User: The target is a helix-turn-helix type 11 domain-containing protein from Bacillota: MPKKDNLNKCLLEDVSKIKFKGIYVPNLYVFDKDLNSNMKLILSLLLYINKYYENRIIKVKYLSSLLAITETTVSRELKKLEELGYIKSELAAHKNITLGKRYYLQVKPI

The starting design is a 75-residue minibinder: SPLGELERKERELQQLMEAFIALMFEFFDAIQRAERAADRAGASAGERRREIERIERGFEPRFQAILARRAQVLQ

Predicted structure:
């Protein structure tokens, strides 16, 4: 049986060396009681995408595909997120052809 | 080994996610280039819609291939 000190050191070193794959759900969203699970995932995906390309045009179709969540659900949750003030959206259209929307995160980690 | 296979699977899923996002932006960049060309040519609304639909049809198999590979990896 390992000593308590050796076990604690081993656990701390293992945690510090963990490399995360995927998208992170920040604690700001994890502990937010006003967000359901889908909202947390959608915000976290938007945060991930904006890390590389801020304010790019996005379609619900692509968010749906990435998260494996139906378009109807993604659309409904995006509407709720905007109503609650977590995002603002701007229609991206050209010559009356709608291309998608830009989403501006209003509540995000620093 | 089972651990090595899991690590390869996780690495591939990450790469597929990043490839999908990159393809998304490539698609919208192609649409944007097509609209600039249409503006220069004075294209009608109908011509613009047909060109966008053509671009969408061209990209769709690439999106579907990524999703199909993701489904295969997850089996």
């Amino acid at each position: 049986m390992p000593k308590k000190d050796n076990l604690n050191k081993c656990l701390l070193e293992d945690v510090s060396k963990i490399k995360f794959k995927g998208i992170y759900v920040p604690n700001l969203y994890v502990f937010d009681k006003d967000l359901n699970s889908n909202m947390k995932l959608i915000l976290s995906l938007l945060l991930y995408i904006n890390k590389y390309y801020e304010n790019r045009i996005i379609k619900v179709k692509y968010l749906s595909s990435l998260l494996a969540i139906t378009e109807t659900t993604v659309s409904r949750e995006l509407k709720k997120l905007e109503e609650l003030g977590y995002i603002k959206s701007e229609l991206a259209a050209h010559k009356n052809i709608t291309l998608g929307k830009r989403y501006y995160l209003q509540v995000k980690p620093i | 080994s089972p651990l090595g296979e899991l690590e390869r699977k996780e690495r591939e899923l990450q790469q597929l996610m990043e490839a999908f996002i990159a393809l998304m932006f490539e698609f919208f960049d192609a649409i944007q280039r097509a609209e600039r060309a249409a503006d220069r040519a004075g294209a009608s609304a109908g011509e613009r819609r047909r060109e966008i639909e053509r671009i969408e049809r061209g990209f769709e198999p690439r999106f579907q291939a990524i999703l199909a590979r993701r489904a295969q990896v997850l089996q």

Where do they meet?

Expert: The binder's first helix lies across target Tyr48, Ile49, Tyr62 and Leu66, continuing past the positively charged Arg56 and Lys59 toward His94. Its second helix reaches target residues including Tyr62, Ser65, Lys95 and Ile97. All structures and binding outcomes here are computed predictions, not laboratory measurements.

User: Binder Phe63, in the second helix, rests against target Tyr62. Does Phe63→Val make this binder stickier to the target?

Expert: No, it is predicted to be far less sticky than the start. Val63 has no lasting target contact, and a new hydrogen bond from binder Arg48 to target His94 does not compensate. Valine is probably too short to replace the aromatic contact. Phe63 stays.

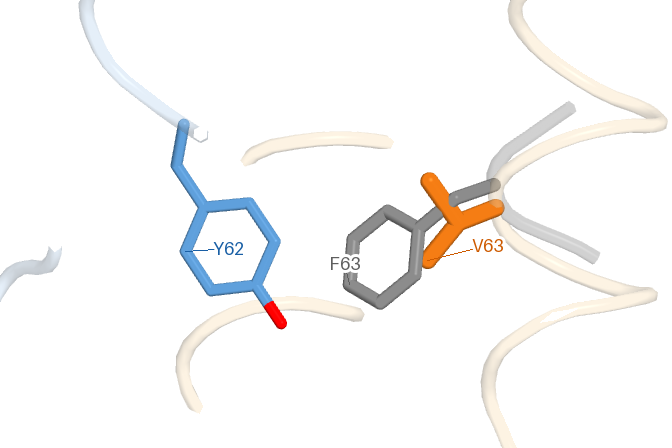
Phe63→Val beside target Tyr62, with the old side chain gray, the new one orange and target residues blue. Dashes in these pictures mark polar contacts in a single prediction; a bond that most other predictions lack is treated as absent in the text.

User: Binder Gln14, in the first helix, hydrogen-bonds to target Tyr48 and the backbone of target Gly22. Is Gln14→Leu likely to make the binder stickier?

Expert: No, it is expected to be far less sticky. Leu14 only grazes target Lys21 and Tyr48. Its side chain cannot form hydrogen bonds, and a nonpolar group may suit this spot poorly. The start remains the best design so far.

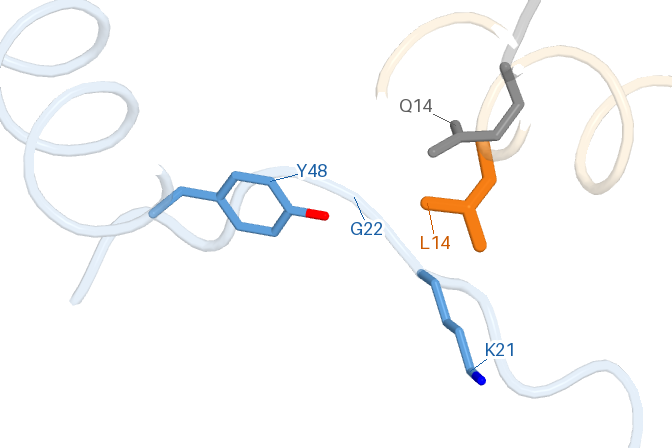
Gln14→Leu with target Lys21, Gly22 and Tyr48.

User: Binder Phe28, in the first helix, lies against target Ile57, Lys59 and Tyr62. What is your best estimate of whether Phe28→Glu strengthens, weakens or preserves binding?

Expert: It strengthens binding, by this prediction. Glu28 still touches target Ile57, hydrogen-bonds to its backbone and forms a salt bridge with target Arg56. A carboxylate seems to suit this positive patch better than a ring, even though binder Ile21 and Phe27 loosen against target Leu66 and Tyr62, respectively. Glu28 is carried forward.

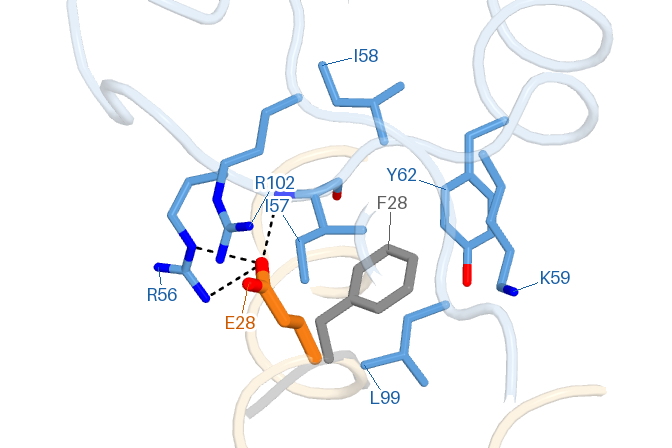
Phe28→Glu among target residues including Arg56, Ile57, Lys59 and Tyr62.

User: Farther along that helix, binder Glu35 now touches and hydrogen-bonds to target His94. Does Glu35→Ile make the binder stickier?

Expert: Yes, it is modelled as stickier than the best design so far. Ile35 rests on target His94 without the hydrogen bond. Binder Arg48 also settles against that histidine and no longer holds its charge close to target Lys95, while binder Ile21 regains target Leu66. The benefit may come from removing the glutamate or from these accompanying shifts. Ile35 is kept.

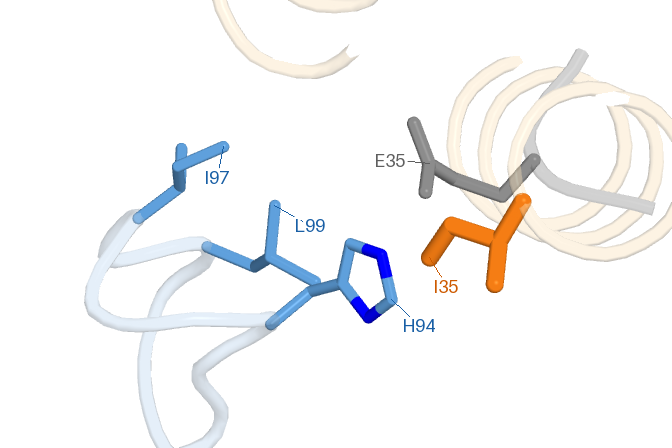
Glu35→Ile with target His94, Ile97 and Leu99.

User: Binder Phe27, in the first helix, now only brushes target Lys59 and Tyr62. Is Phe27→Glu likely to make the binder stickier?

Expert: Yes, it is expected to be stickier. Glu27 forms a salt bridge with target Lys59 and lies against target Tyr62, hydrogen-bonding to it. Trading an underused ring for a complementary charge probably outweighs the lost contact between binder Ile31 and target Leu99. The best design so far now carries Glu27, Glu28 and Ile35.

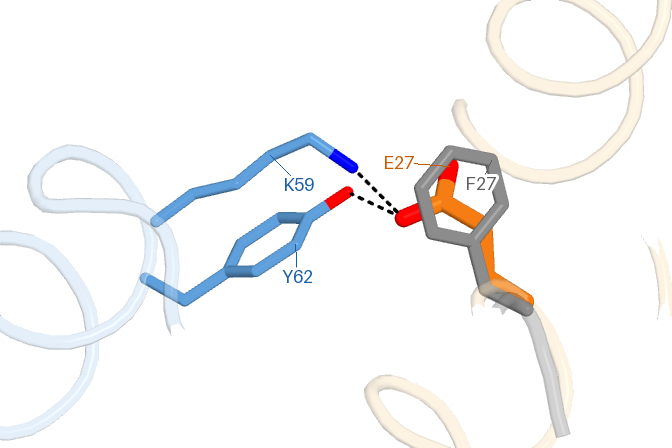
Phe27→Glu beside target Lys59 and Tyr62.

User: In that design, binder Gln14 touches target Lys21 and keeps its hydrogen bonds to target Gly22 and Tyr48. Would you estimate that Gln14→Arg strengthens, weakens or preserves binding?

Expert: It roughly preserves predicted binding, although Arg14 loses both hydrogen bonds and merely skims target Lys21. Those bonds alone therefore do not explain leucine's penalty. Polarity may be what matters, but the two changes are made in different designs, which limits the comparison. Gln14 stays.

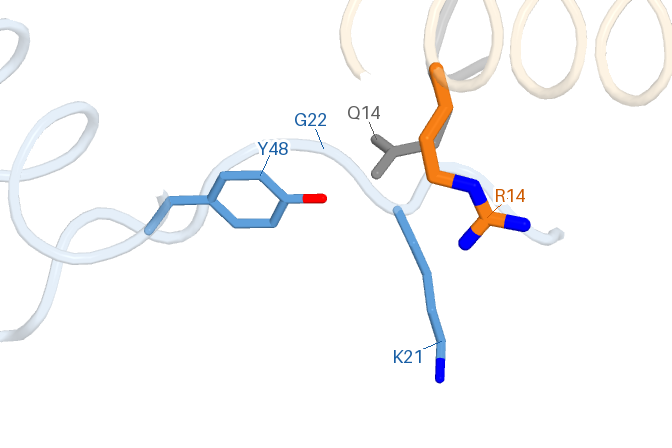
Gln14→Arg with target Lys21, Gly22 and Tyr48.

User: One turn along, binder Glu18 also hydrogen-bonds to target Tyr48. Does Glu18→Ile make the binder stickier?

Expert: No, it is computed to be about equally sticky. Ile18 makes only glancing contact with the tyrosine, suggesting that this hydrogen bond adds little overall, perhaps because water can satisfy the same groups. Glu18 is retained.

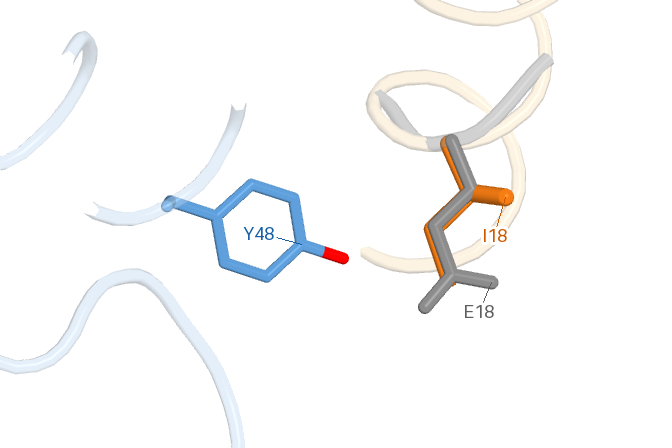
Glu18→Ile beside target Tyr48.

User: Binder Arg48, in the second helix, touches target His94 and Lys95 and hydrogen-bonds to the histidine. Is Arg48→Leu likely to make the binder stickier?

Expert: No, predicted binding is about unchanged. Leu48 leans on target Ile97 instead, and binder Asp39 gains a hydrogen bond to target His94 and a salt bridge with target Lys95. Binder Ile35 replaces binder Ile52 against target Leu99. These exchanges may cancel out, and Arg48 stays.

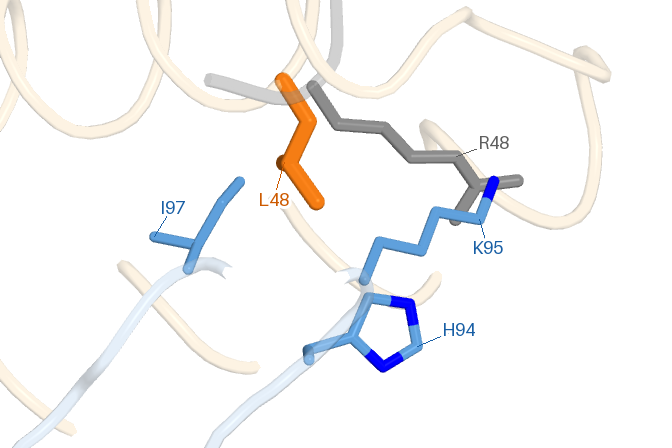
Arg48→Leu with target His94, Lys95 and Ile97.

User: Binder Ile21, in the first helix, nestles among target Tyr48, Ile49, Tyr53 and Leu66. By your estimate, does Ile21→Tyr strengthen, weaken or preserve binding?

Expert: It weakens binding, by this prediction. Tyr21 reaches target Leu45 in place of Tyr53 and keeps the other partners. However, target Tyr48 loses its contact with binder Met17 and its hydrogen bond to binder Glu18, and binder Met24 leaves target Ile58. The larger ring probably disturbs its neighbours' fit. Gains elsewhere, binder Ile31 against target Leu99 and a salt bridge from binder Glu60 to target Lys61, do not make up the difference. Ile21 stays.

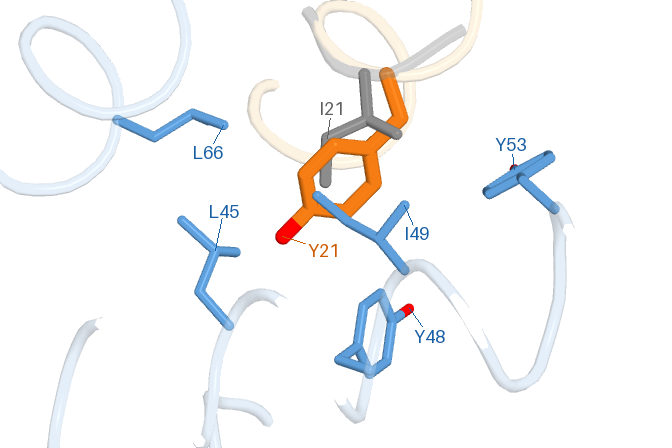
Ile21→Tyr among target Leu45, Tyr48, Ile49, Tyr53 and Leu66.

User: Returning to binder Arg48, against target His94 and Lys95, does Arg48→His make the binder stickier?

Expert: No, it is modelled as about equally sticky. His48 keeps both contacts and the hydrogen bond. Binder Asp39 gains a hydrogen bond to target His94, binder Ala45 meets target Lys95, and binder Ile52 leaves target Leu99. With leucine also tolerated, this position seems not to need arginine's charge. The change is not kept.

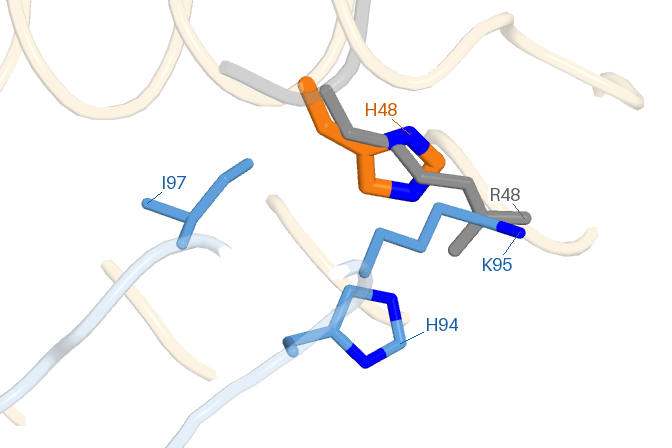
Arg48→His with target His94, Lys95 and Ile97.

User: Binder Arg70, in the second helix, hydrogen-bonds to the backbone of target Ser65 and Leu66. Is Arg70→Thr likely to make the binder stickier?

Expert: No, binding is expected to stay much the same. Thr70 has no persistent target contact, and binder Ile21 slips off target Leu66. The contacts do not explain why these losses cost so little. Arg70 remains.

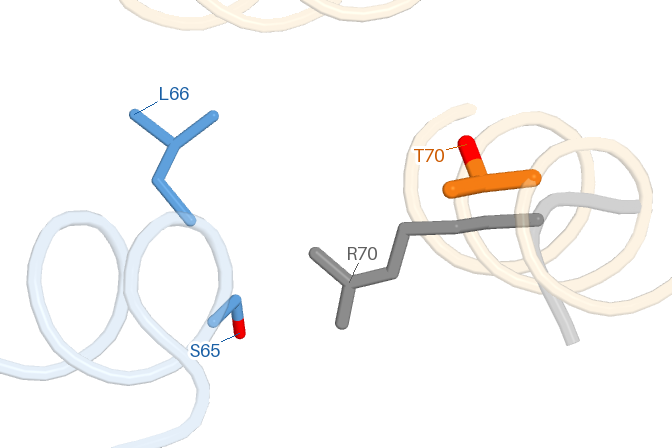
Arg70→Thr beside target Ser65 and Leu66.

User: Binder Ala22, in the first helix, just brushes target Tyr53. What is your estimate for Ala22→Val: stronger, weaker or preserved binding?

Expert: About preserved, by this prediction. Val22 still only brushes the tyrosine, while binder Ile21 loses contact with target Leu66. The extra bulk apparently finds no useful surface to cover, and Ala22 stays.

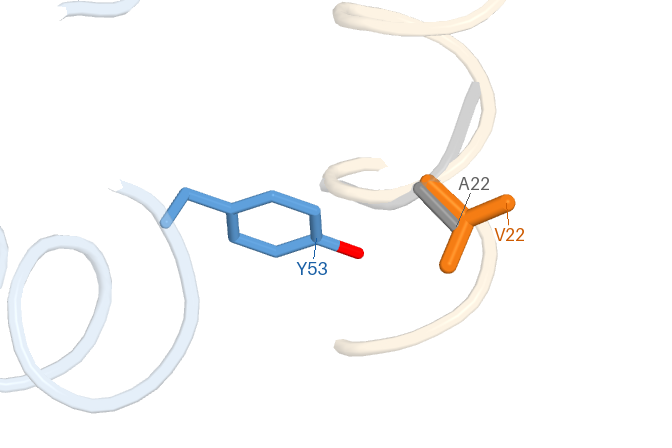
Ala22→Val beside target Tyr53.

User: Binder Ile35 rests on target His94. Does Ile35→Leu make the binder stickier?

Expert: No, it is predicted to be about equally sticky. Leu35 touches target His94 and Leu99, which lose their packing with binder Arg48 and Ile52, respectively. Binder Asp39 gains a hydrogen bond to target His94 and a salt bridge with target Lys95, but binder Arg48 brings its like charge near that lysine. Gains and losses plausibly balance, and Ile35 remains.

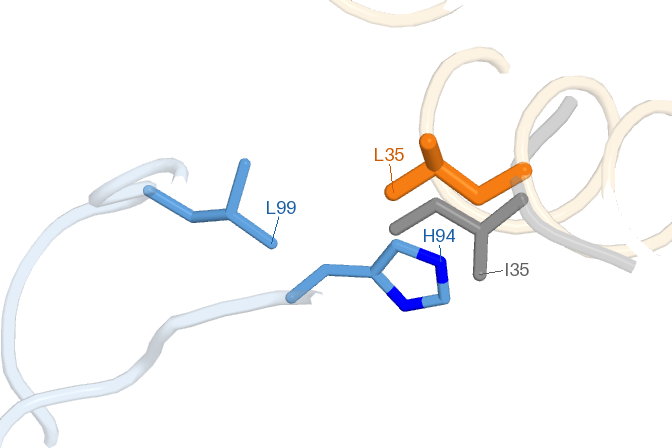
Ile35→Leu with target His94 and Leu99.

User: Binder Glu60, in the second helix, now scarcely reaches target Lys61. Is Glu60→Arg likely to make the binder stickier?

Expert: No, computed binding is essentially unchanged. Arg60 finds no steady partner on the target. Reversing the charge probably matters little because the pairing is already marginal in this design. Glu60 stays.

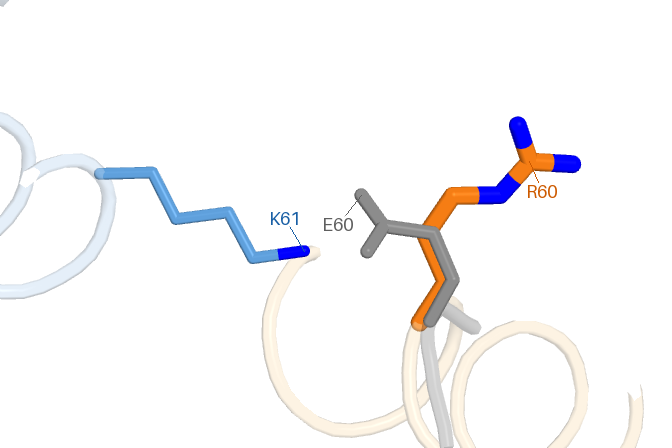
Glu60→Arg with target Lys61.

User: Binder Asp29, in the first helix, forms a salt bridge with target Arg56. Would you estimate that Asp29→Gly strengthens, weakens or preserves binding?

Expert: It roughly preserves modelled binding, though Gly29 makes no lasting target contact. Binder Glu28 also pairs with target Arg56, which may make a second acidic partner redundant. Asp29 is retained.

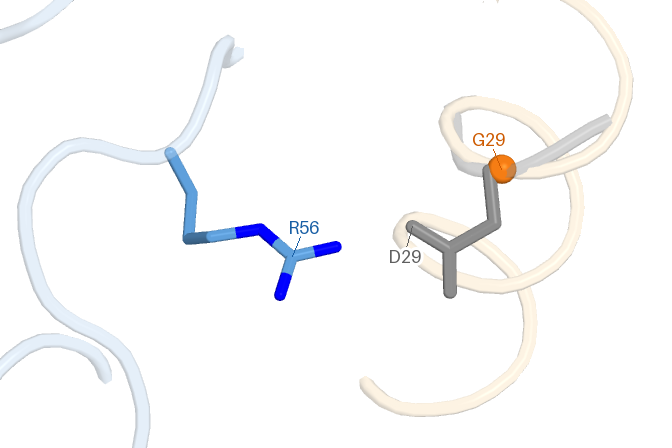
Asp29→Gly beside target Arg56.

User: Back at binder Ile35, against target His94, does Ile35→Ser make the binder stickier?

Expert: No, this variant is predicted to be about equally sticky. Ser35 touches and hydrogen-bonds to target His94, and binder Ile31 regains target Leu99. Since isoleucine, leucine and serine fare alike, the earlier gain probably owes more to removing glutamate than to adding hydrophobic bulk. Ile35 stays.

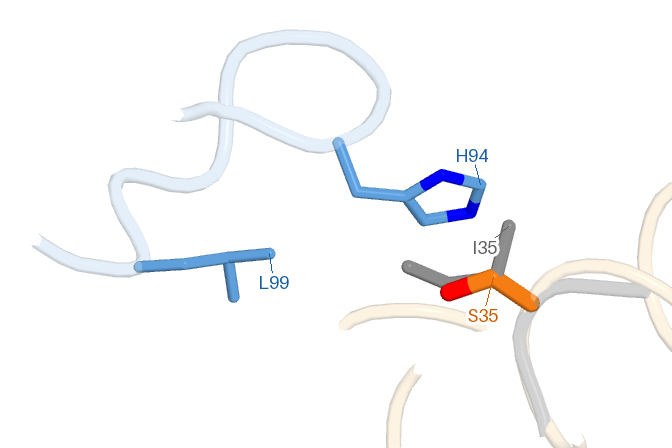
Ile35→Ser with target His94 and Leu99.

User: Which design is best overall?

Expert: The variant combining Phe27→Glu, Phe28→Glu and Glu35→Ile is predicted to bind far better than the start, with a confidently modelled interface. Its sequence is: SPLGELERKERELQQLMEAFIALMFEEEDAIQRAIRAADRAGASAGERRREIERIERGFEPRFQAILARRAQVLQ

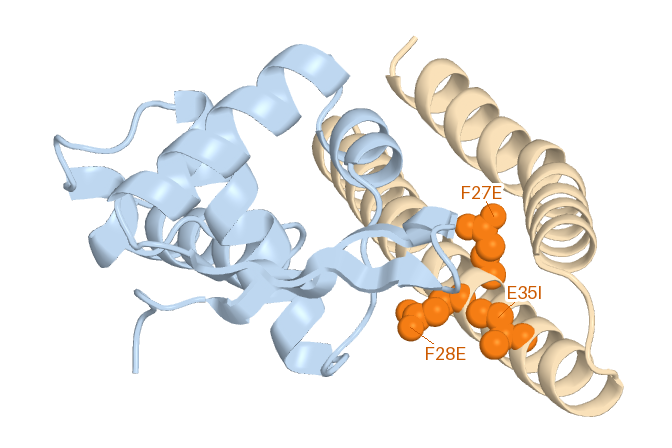
The whole final complex, with the target pale blue, the binder pale orange and side chains that differ from the start as orange spheres.

User: What does this target want from a binder?

Expert: The predictions favor a fitted hydrophobic face with acidic side chains beside it. On the binder, that means glutamates at 27 and 28 to meet target Lys59 and Arg56, a large side chain such as phenylalanine at 63 against target Tyr62, and a compact one such as isoleucine at 21. Binder Met17, Phe20, Met24 and Phe25 complete that face, though no variant tests them. Binder position 14 appears to prefer a polar residue, and 35 an uncharged one.

Binder positions 18, 22, 29, 48, 60 and 70 tolerate the individual changes tried, so a modelled hydrogen bond or salt bridge is not always important. The predictions favor avoiding valine at 63, leucine at 14, tyrosine at 21, glutamate at 35, and phenylalanine at 27 or 28, where a carboxylate can pair with the target's positive charges.